Scientist: An arginine on one of the target's helices meets several light-chain residues at once. The target is an AraC family transcriptional regulator from Chitinophaga: MPVKKTSQDTIRSVGAYIAAHPERRFTIVELSLHFHIRTTALKAAFKAEFGVTIHQYHLQVSMQKARQHLEAGQQVKETALQFGYRHIGNFSRAFKKVHNTPPEAHKQ

The starting binder is an antibody Fv: VH: EVKLVESEGGLVQPGSSMKFSCTASGFTFSNNWMAWVRQVPGKGLEWVANINPDSSSIDYLDSLKSRFIISRDNAKNILYLQMSSLKSEDTATYYCARRWFPILLDYWGQGTTLTVSS VL: DIVMTQSQKFMSTSVGDRVSVTCKASQNVLEYLAWYQQKPGQSPKALIYSADIRDSGVPDRFTGSGSGTDFTLTINNVQSEDLAYFCQQYSSRKLTFGGGTKLEIK

Modelled complex:
């Protein structure tokens, strides 16, 4: 069974797919299956293309989108749930890691 | 608030060297890719270089990589651009910028002007 | 190397108009395309990333569209401070800007 070589086009498509679903949590295995890339090759090629891990990339994309929702008036608890955080404290930690400010600082 | 403040620019002669610094505040500098971008008067923007958090990945505009060195001091939150063998075509306003993934330069300094002229 | 072309360097317009700024890539860049605004005497400011996603705090009168090689920034209700717009692509950690489009506002 032919397995496609990891290419720049394929890895860039992974990045676009993650960015198009900022609220969704992905596993490496899910991405591996969806794009037909072995997990080790996926991790290596993604870091080579984007300079960060898939986790770091997703965190930045998701917390940027979360910030936009807060600035539009959405409540912190509602935003946390939307991004798959069952505990508001974990959302706040993730948000602060990316933005260096708590989510409450961005509410209207 | 995110702030990026470039050091003072200057007027230098061709063949000279110059070093710009950029002081960062309001975010965790040591966790972020940083970049330098320049704007030639009357022309568009030109990416110069970028550097990842631990300086293990550095990329340059191909035409500049023999003369320009990007570096960072994460303890002081300072980004640097060392420029050597300067030419008149290096005359530009130089911006320090934070590179936000996947592709955006989301915060820019005010810019600092280098003039290379006889 | 990927070349980004903004074929119109200048566009005349009036406050309140709708204008479209175009950007063409020499190769397929998927959605890895950003737009920046620059006012006189100021640094560029981010508007759009991933072709159509507004950055935080950007008014909804700015709309990005397109993918692949052809991209458009649509500006509704042009204001007196809307002056210059640049597109930018990303590939393999390197960035390339378009030449820019300057609005001349009457």
């Amino acid at each position: 069974m032919p397995v496609k070589k990891t290419s720049q086009d394929t890895i860039r498509s992974v990045g676009a797919y993650i960015a198009a679903h900022p609220e969704r949590r992905f596993t490496i295995v899910e991405l591996s299956l969806h794009f037909h890339i072995r997990t080790t090759a996926l991790k290596a090629a993604f870091k080579a293309e984007f300079g960060v891990t898939i986790h770091q990339y997703h965190l930045q994309v998701s917390m940027q989108k979360a910030r936009q929702h807060l600035e539009a008036g959405q409540q912190v608890k509602e935003t946390a749930l939307q991004f798959g955080y069952r505990h508001i404290g974990n959302f706040s930690r993730a948000f602060k890691k990316v933005h260096n400010t708590p989510p409450e600082a961005h509410k209207q | 608030e995110v702030k990026l403040v470039e050091s003072e620019g200057g007027l230098v002669q061709p063949g000279s060297s110059m070093k710009f610094s950029c002081t960062a505040s309001g975010f965790t500098f040591s966790n972020n890719w940083m970049a330098w971008v320049r704007q030639v008067p009357g022309k568009g923007l030109e990416w110069v270089a970028n550097i990842n958090p631990d300086s293990s990945s550095i990329d340059y505009l191909d035409s500049l990589k023999s003369r320009f060195i990007i570096s960072r001091d994460n303890a002081k939150n300072i980004l640097y651009l060392q420029m050597s063998s300067l030419k008149s075509e290096d005359t530009a306003t130089y911006y320090c910028a934070r590179r936000w993934f996947p592709i955006l330069l989301d915060y820019w300094g005010q810019g600092t002007t280098l003039t290379v002229s006889s | 190397d990927i070349v980004m072309t903004q074929s119109q360097k200048f566009m005349s317009t009036s406050v309140g108009d709708r204008v479209s700024v175009t950007c063409k890539a020499s190769q397929n860049v998927l959605e890895y395309l950003a737009w920046y605004q620059q006012k006189p005497g100021q640094s560029p400011k981010a508007l759009i990333y991933s072709a159509d996603i507004r950055d935080s705090g950007v008014p909804d009168r700015f709309t990005g569209s397109g993918s692949g090689t052809d991209f458009t920034l649509t500006i509704n209700n042009v204001q007196s401070e809307d002056l210059a717009y640049f597109c930018q692509q990303y590939s393999s950690r390197k960035l390339t800007f378009g030449g820019g489009t300057k609005l001349e506002i009457k």

How do they fit together?

Colleague: That arginine is R12. The light chain gathers around it, Q8, E49 and F50, while the heavy chain reaches G51, Y57 and Q64. Binder residues carry HC or LC for heavy or light chain, target residues have no prefix, and numbering is sequential along each chain. All structures and binding changes here are computed predictions, not laboratory measurements.

Scientist: What does LC Y32I do in CDR-L1?

Colleague: It is predicted to bind worse than the start. The tyrosine lies against R12 and F50 and hydrogen-bonds to the backbones of R12 and A16. Isoleucine has neither ring nor hydroxyl, and the design has no reliable pose.

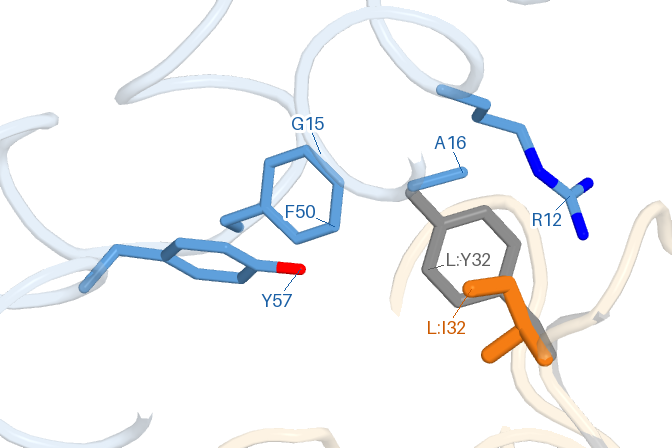
LC Y32I overlaid on the earlier pose, with the old side chain gray, the new one orange, and target residues including R12, A16 and F50 blue. Each close-up shows one of several predicted models, with close polar atoms joined by dashes; the text counts only contacts that most of the models share.

Scientist: And LC Y32F?

Colleague: Predicted affinity falls again. The model cannot place this design with confidence, but since only the hydroxyl is removed, the tyrosine's hydrogen bonds probably matter.

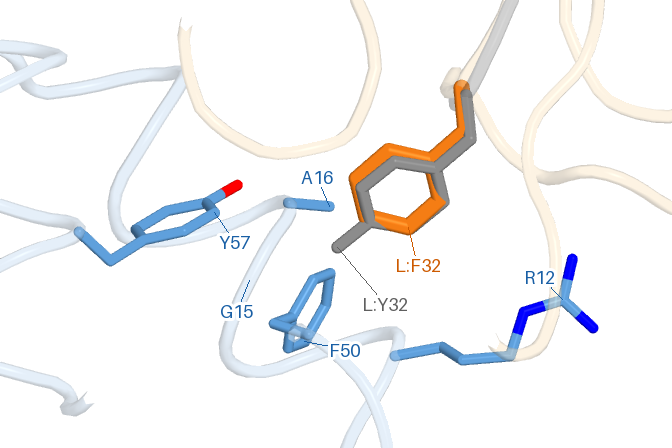
LC Y32F beside target R12, A16 and F50.

Scientist: What about the same substitution in CDR-L3, LC Y90F?

Colleague: It is expected to help, and becomes the running best. The hydrogen bond to E49's backbone goes, but the ring still meets F50 and the backbone still bonds to R12. HC R99 gains a hydrogen bond to F50's backbone, which may outweigh the loss.

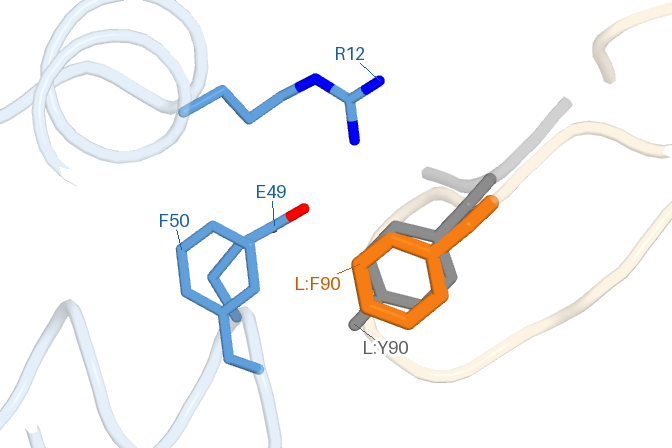
LC Y90F with target R12, E49 and F50.

Scientist: How does LC I53Y fare in CDR-L2?

Colleague: Predicted binding is about the same, so it is not kept. Isoleucine only grazes Q68, and tyrosine only brushes A19 and K65, suggesting a peripheral position.

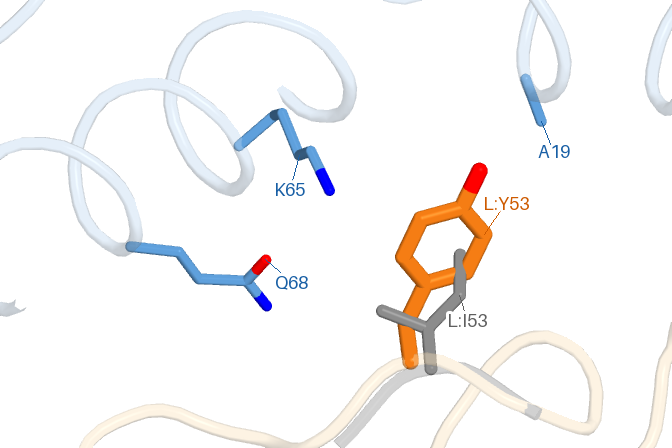
LC I53Y near target A19, K65 and Q68.

Scientist: And LC F90N?

Colleague: That design is far less likely to bind, by the model, and its pose is uncertain. A small polar amide presumably cannot replace the ring's packing against F50.

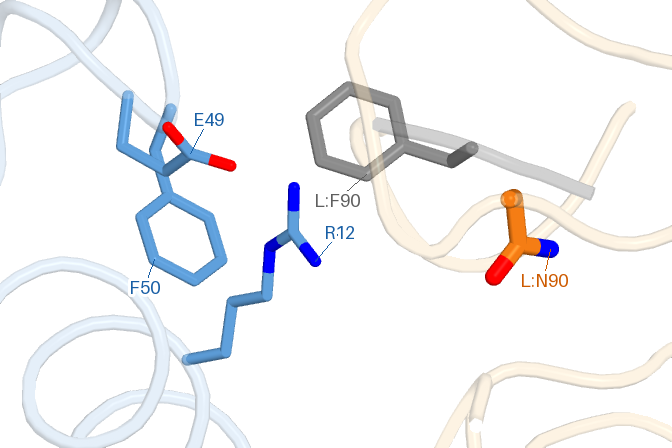
LC F90N with target R12, E49 and F50.

Scientist: What happens with HC P102Y in CDR-H3?

Colleague: Predicted affinity holds roughly level, and proline stays. Both residues rest against F50 and Y57. Tyrosine adds a hydrogen bond to Y57, with no evident benefit.

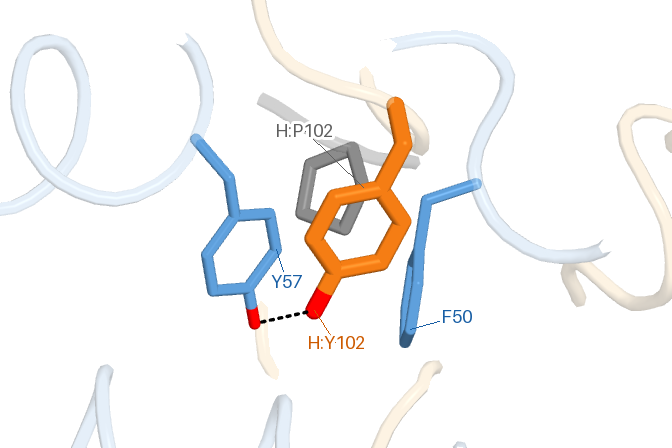
HC P102Y beside target F50 and Y57.

Scientist: And LC Y49F, in the framework?

Colleague: It is expected to make little difference, so tyrosine remains. Packing against Q64 survives while the hydrogen bond to Q68 disappears, suggesting that bond is dispensable.

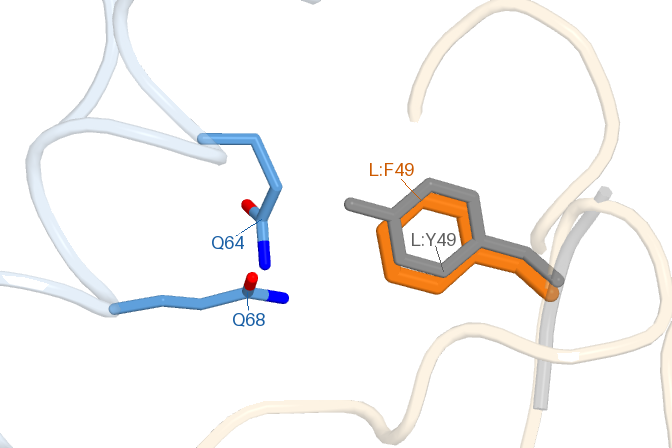
LC Y49F with target Q64 and Q68.

Scientist: What does LC Y32A do?

Colleague: It is expected to hurt badly. No dependable pose emerges, but a methyl group can hardly supply the packing against R12 and F50, let alone the hydrogen bonds.

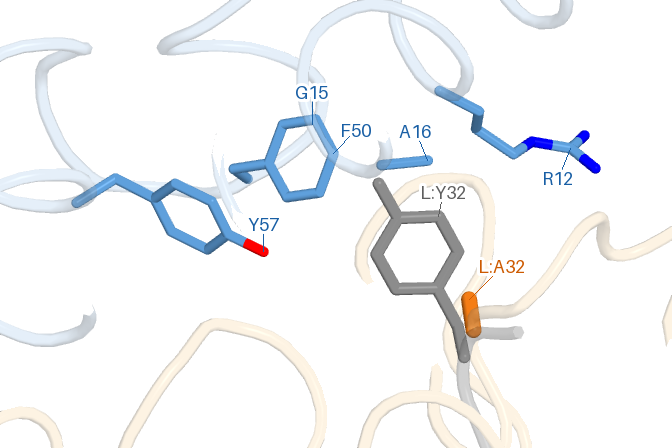
LC Y32A near target R12, A16 and F50.

Scientist: How about LC S91R in CDR-L3?

Colleague: Predicted affinity falls sharply. Serine hydrogen-bonds to Q8 in the running best, whereas the arginine design cannot be placed reliably. Its bulk, or its positive charge near R12, could be responsible.

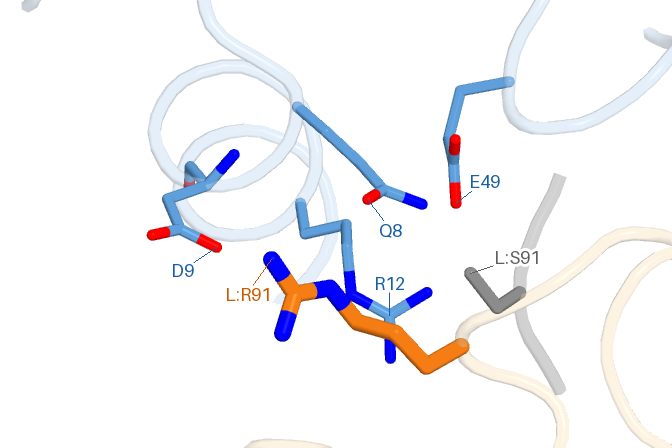
LC S91R overlaid on the earlier pose, with target Q8, D9, R12 and E49.

Scientist: And LC V29I in CDR-L1?

Colleague: This design is predicted to bind more tightly and becomes the running best. The valine's backbone hydrogen-bonds to R12, while isoleucine makes only glancing contact, so the contacts do not explain the gain.

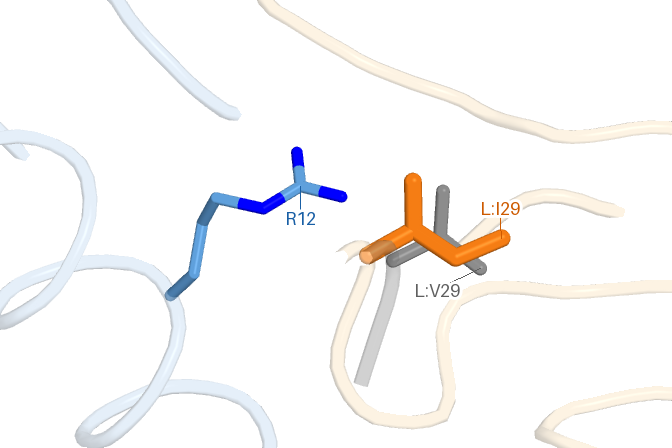
LC V29I beside target R12.

Scientist: What if that position changes again, with LC I29D?

Colleague: It is predicted to bind more weakly, so isoleucine stays. Aspartate gains a salt bridge and a backbone hydrogen bond with R12, while HC W33 loses its hydrogen bond to G51's backbone. Stripping water from the charge may cost more than the pairing returns.

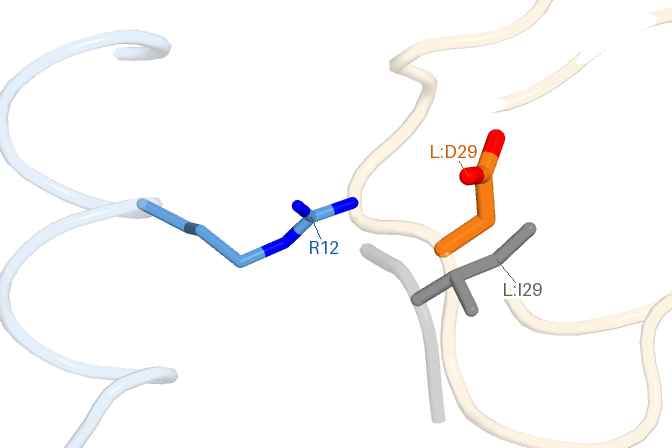
LC I29D beside target R12.

Scientist: What about HC S57I in CDR-H2?

Colleague: Predicted affinity rises, making this the running best. Serine has no consistent target contact, but isoleucine settles against G51, where the lack of a side chain leaves backbone accessible. That packing may explain the gain, although the HC W33 hydrogen bond to G51 is lost here too.

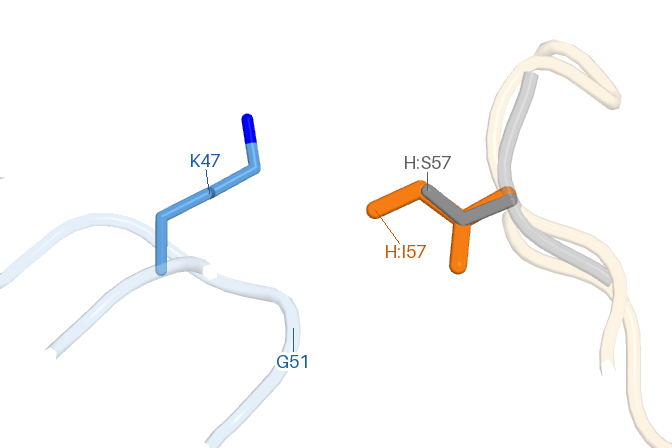
HC S57I with target K47 and G51.

Scientist: And LC F90L?

Colleague: It is predicted to bind far worse, with no trustworthy pose. Leucine is also hydrophobic, so packing against F50 seems to need a flat aromatic ring.

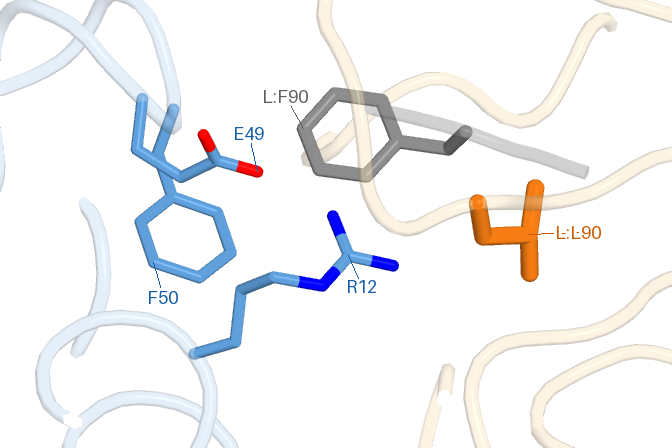
LC F90L overlaid on the earlier pose, with target R12, E49 and F50.

Scientist: How does LC I53N fare?

Colleague: It is more likely to bind, by the model, and takes over as the running best. Neither residue contacts the target steadily. Elsewhere, HC F101 shifts its packing from V61 to V52, and the LC I29 backbone gains a hydrogen bond to R12, so the benefit may be indirect.

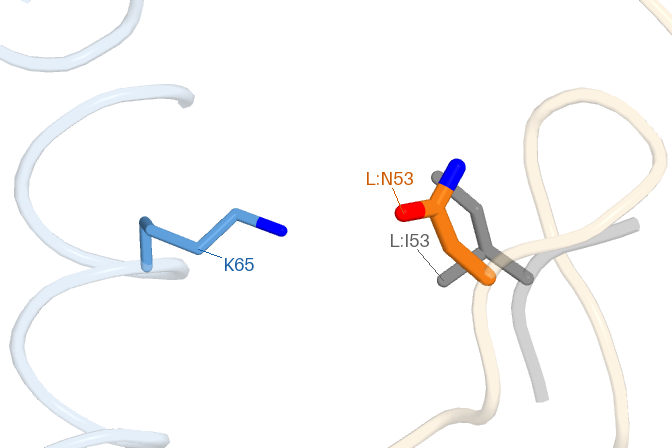
LC I53N with target K65.

Scientist: What does LC S91L do?

Colleague: It is predicted to bind much more weakly, and the pose is unresolved. Leucine cannot make serine's hydrogen bond to Q8. Since it is uncharged yet fares like arginine, crowding or the missing hydroxyl is the likelier shared cause.

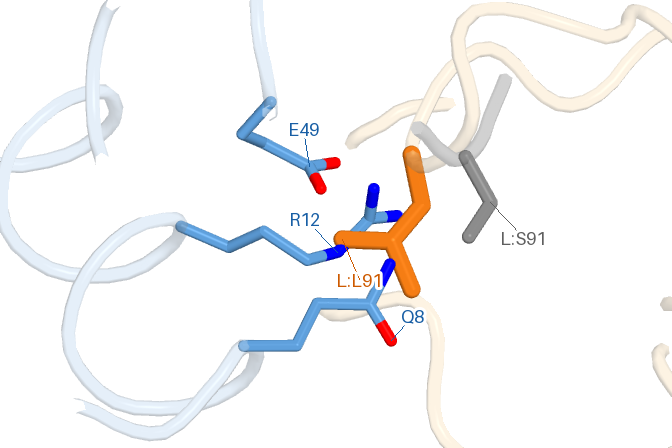
LC S91L overlaid on the earlier pose, with target Q8, R12 and E49.

Scientist: And LC F90G?

Colleague: Predicted affinity drops steeply, and the model finds no convincing placement. Glycine removes the ring that meets F50 and may loosen the backbone that bonds to R12.

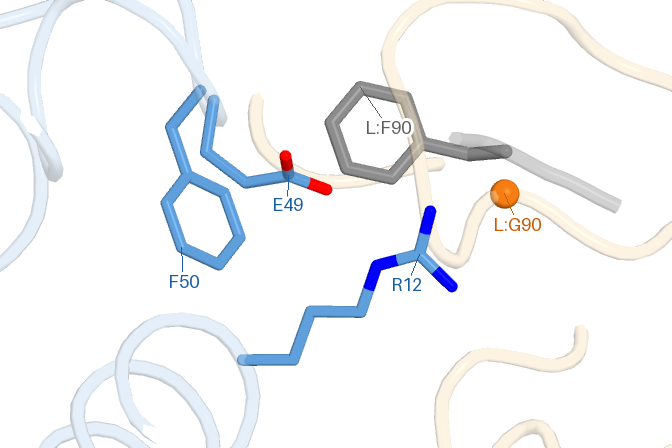
LC F90G near target R12, E49 and F50.

Scientist: What about LC E31V in CDR-L1?

Colleague: Predicted binding is essentially unchanged, so glutamate stays. It rests against A16, which valine only skims. LC S56 gains packing against R67 while LC I29 loses its backbone bond to R12, changes that may offset each other.

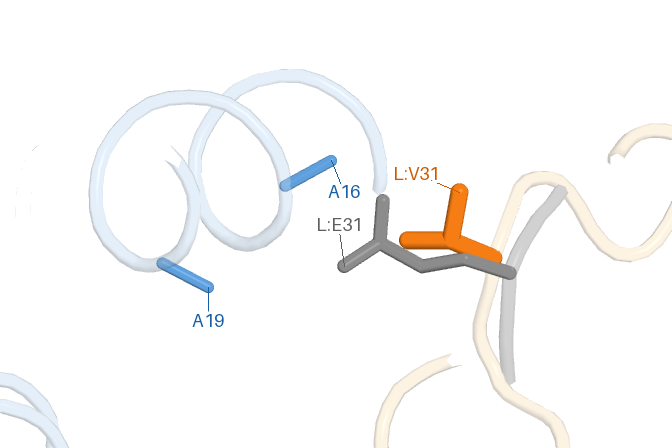
LC E31V with target A16 and A19.

Scientist: Which design is best overall?

Colleague: The one carrying HC S57I and LC V29I/I53N/Y90F. It has a confidently modelled interface and is predicted to bind far better than the start: VH: EVKLVESEGGLVQPGSSMKFSCTASGFTFSNNWMAWVRQVPGKGLEWVANINPDSSIIDYLDSLKSRFIISRDNAKNILYLQMSSLKSEDTATYYCARRWFPILLDYWGQGTTLTVSS VL: DIVMTQSQKFMSTSVGDRVSVTCKASQNILEYLAWYQQKPGQSPKALIYSADNRDSGVPDRFTGSGSGTDFTLTINNVQSEDLAYFCQQFSSRKLTFGGGTKLEIK

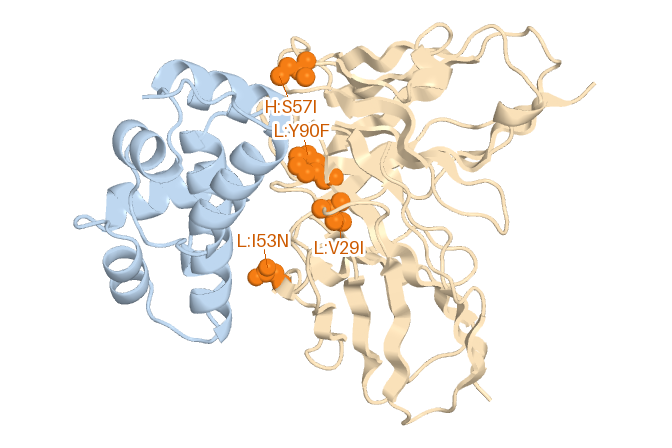
The whole final complex, with the target pale blue, the binder pale orange, and side chains that differ from the start as orange spheres.

Scientist: So what does this target want from a binder?

Colleague: The predictions favor aromatic rings around R12 and F50: tyrosine with its hydroxyl at LC 32, and phenylalanine at LC 90. Beside them, they favor a small serine at LC 91, bonding to Q8. The heavy chain completes the modelled interface, with HC W33 on G51, HC W100 against Q64, V98 and H99, HC F101 on V52 and HC P102 on Y57.

The predictions also prefer isoleucine at LC 29 and HC 57 and asparagine at LC 53, for less certain reasons, and the HC I57 packing on G51 is not evident in the final model. The substitutions at LC 31, LC 49 and HC 102 are tolerated without gain. By the model, the things to avoid are losing the ring at LC 32 or LC 90, removing the LC Y32 hydroxyl, adding bulk at LC 91, and placing aspartate at LC 29, even though it pairs with R12.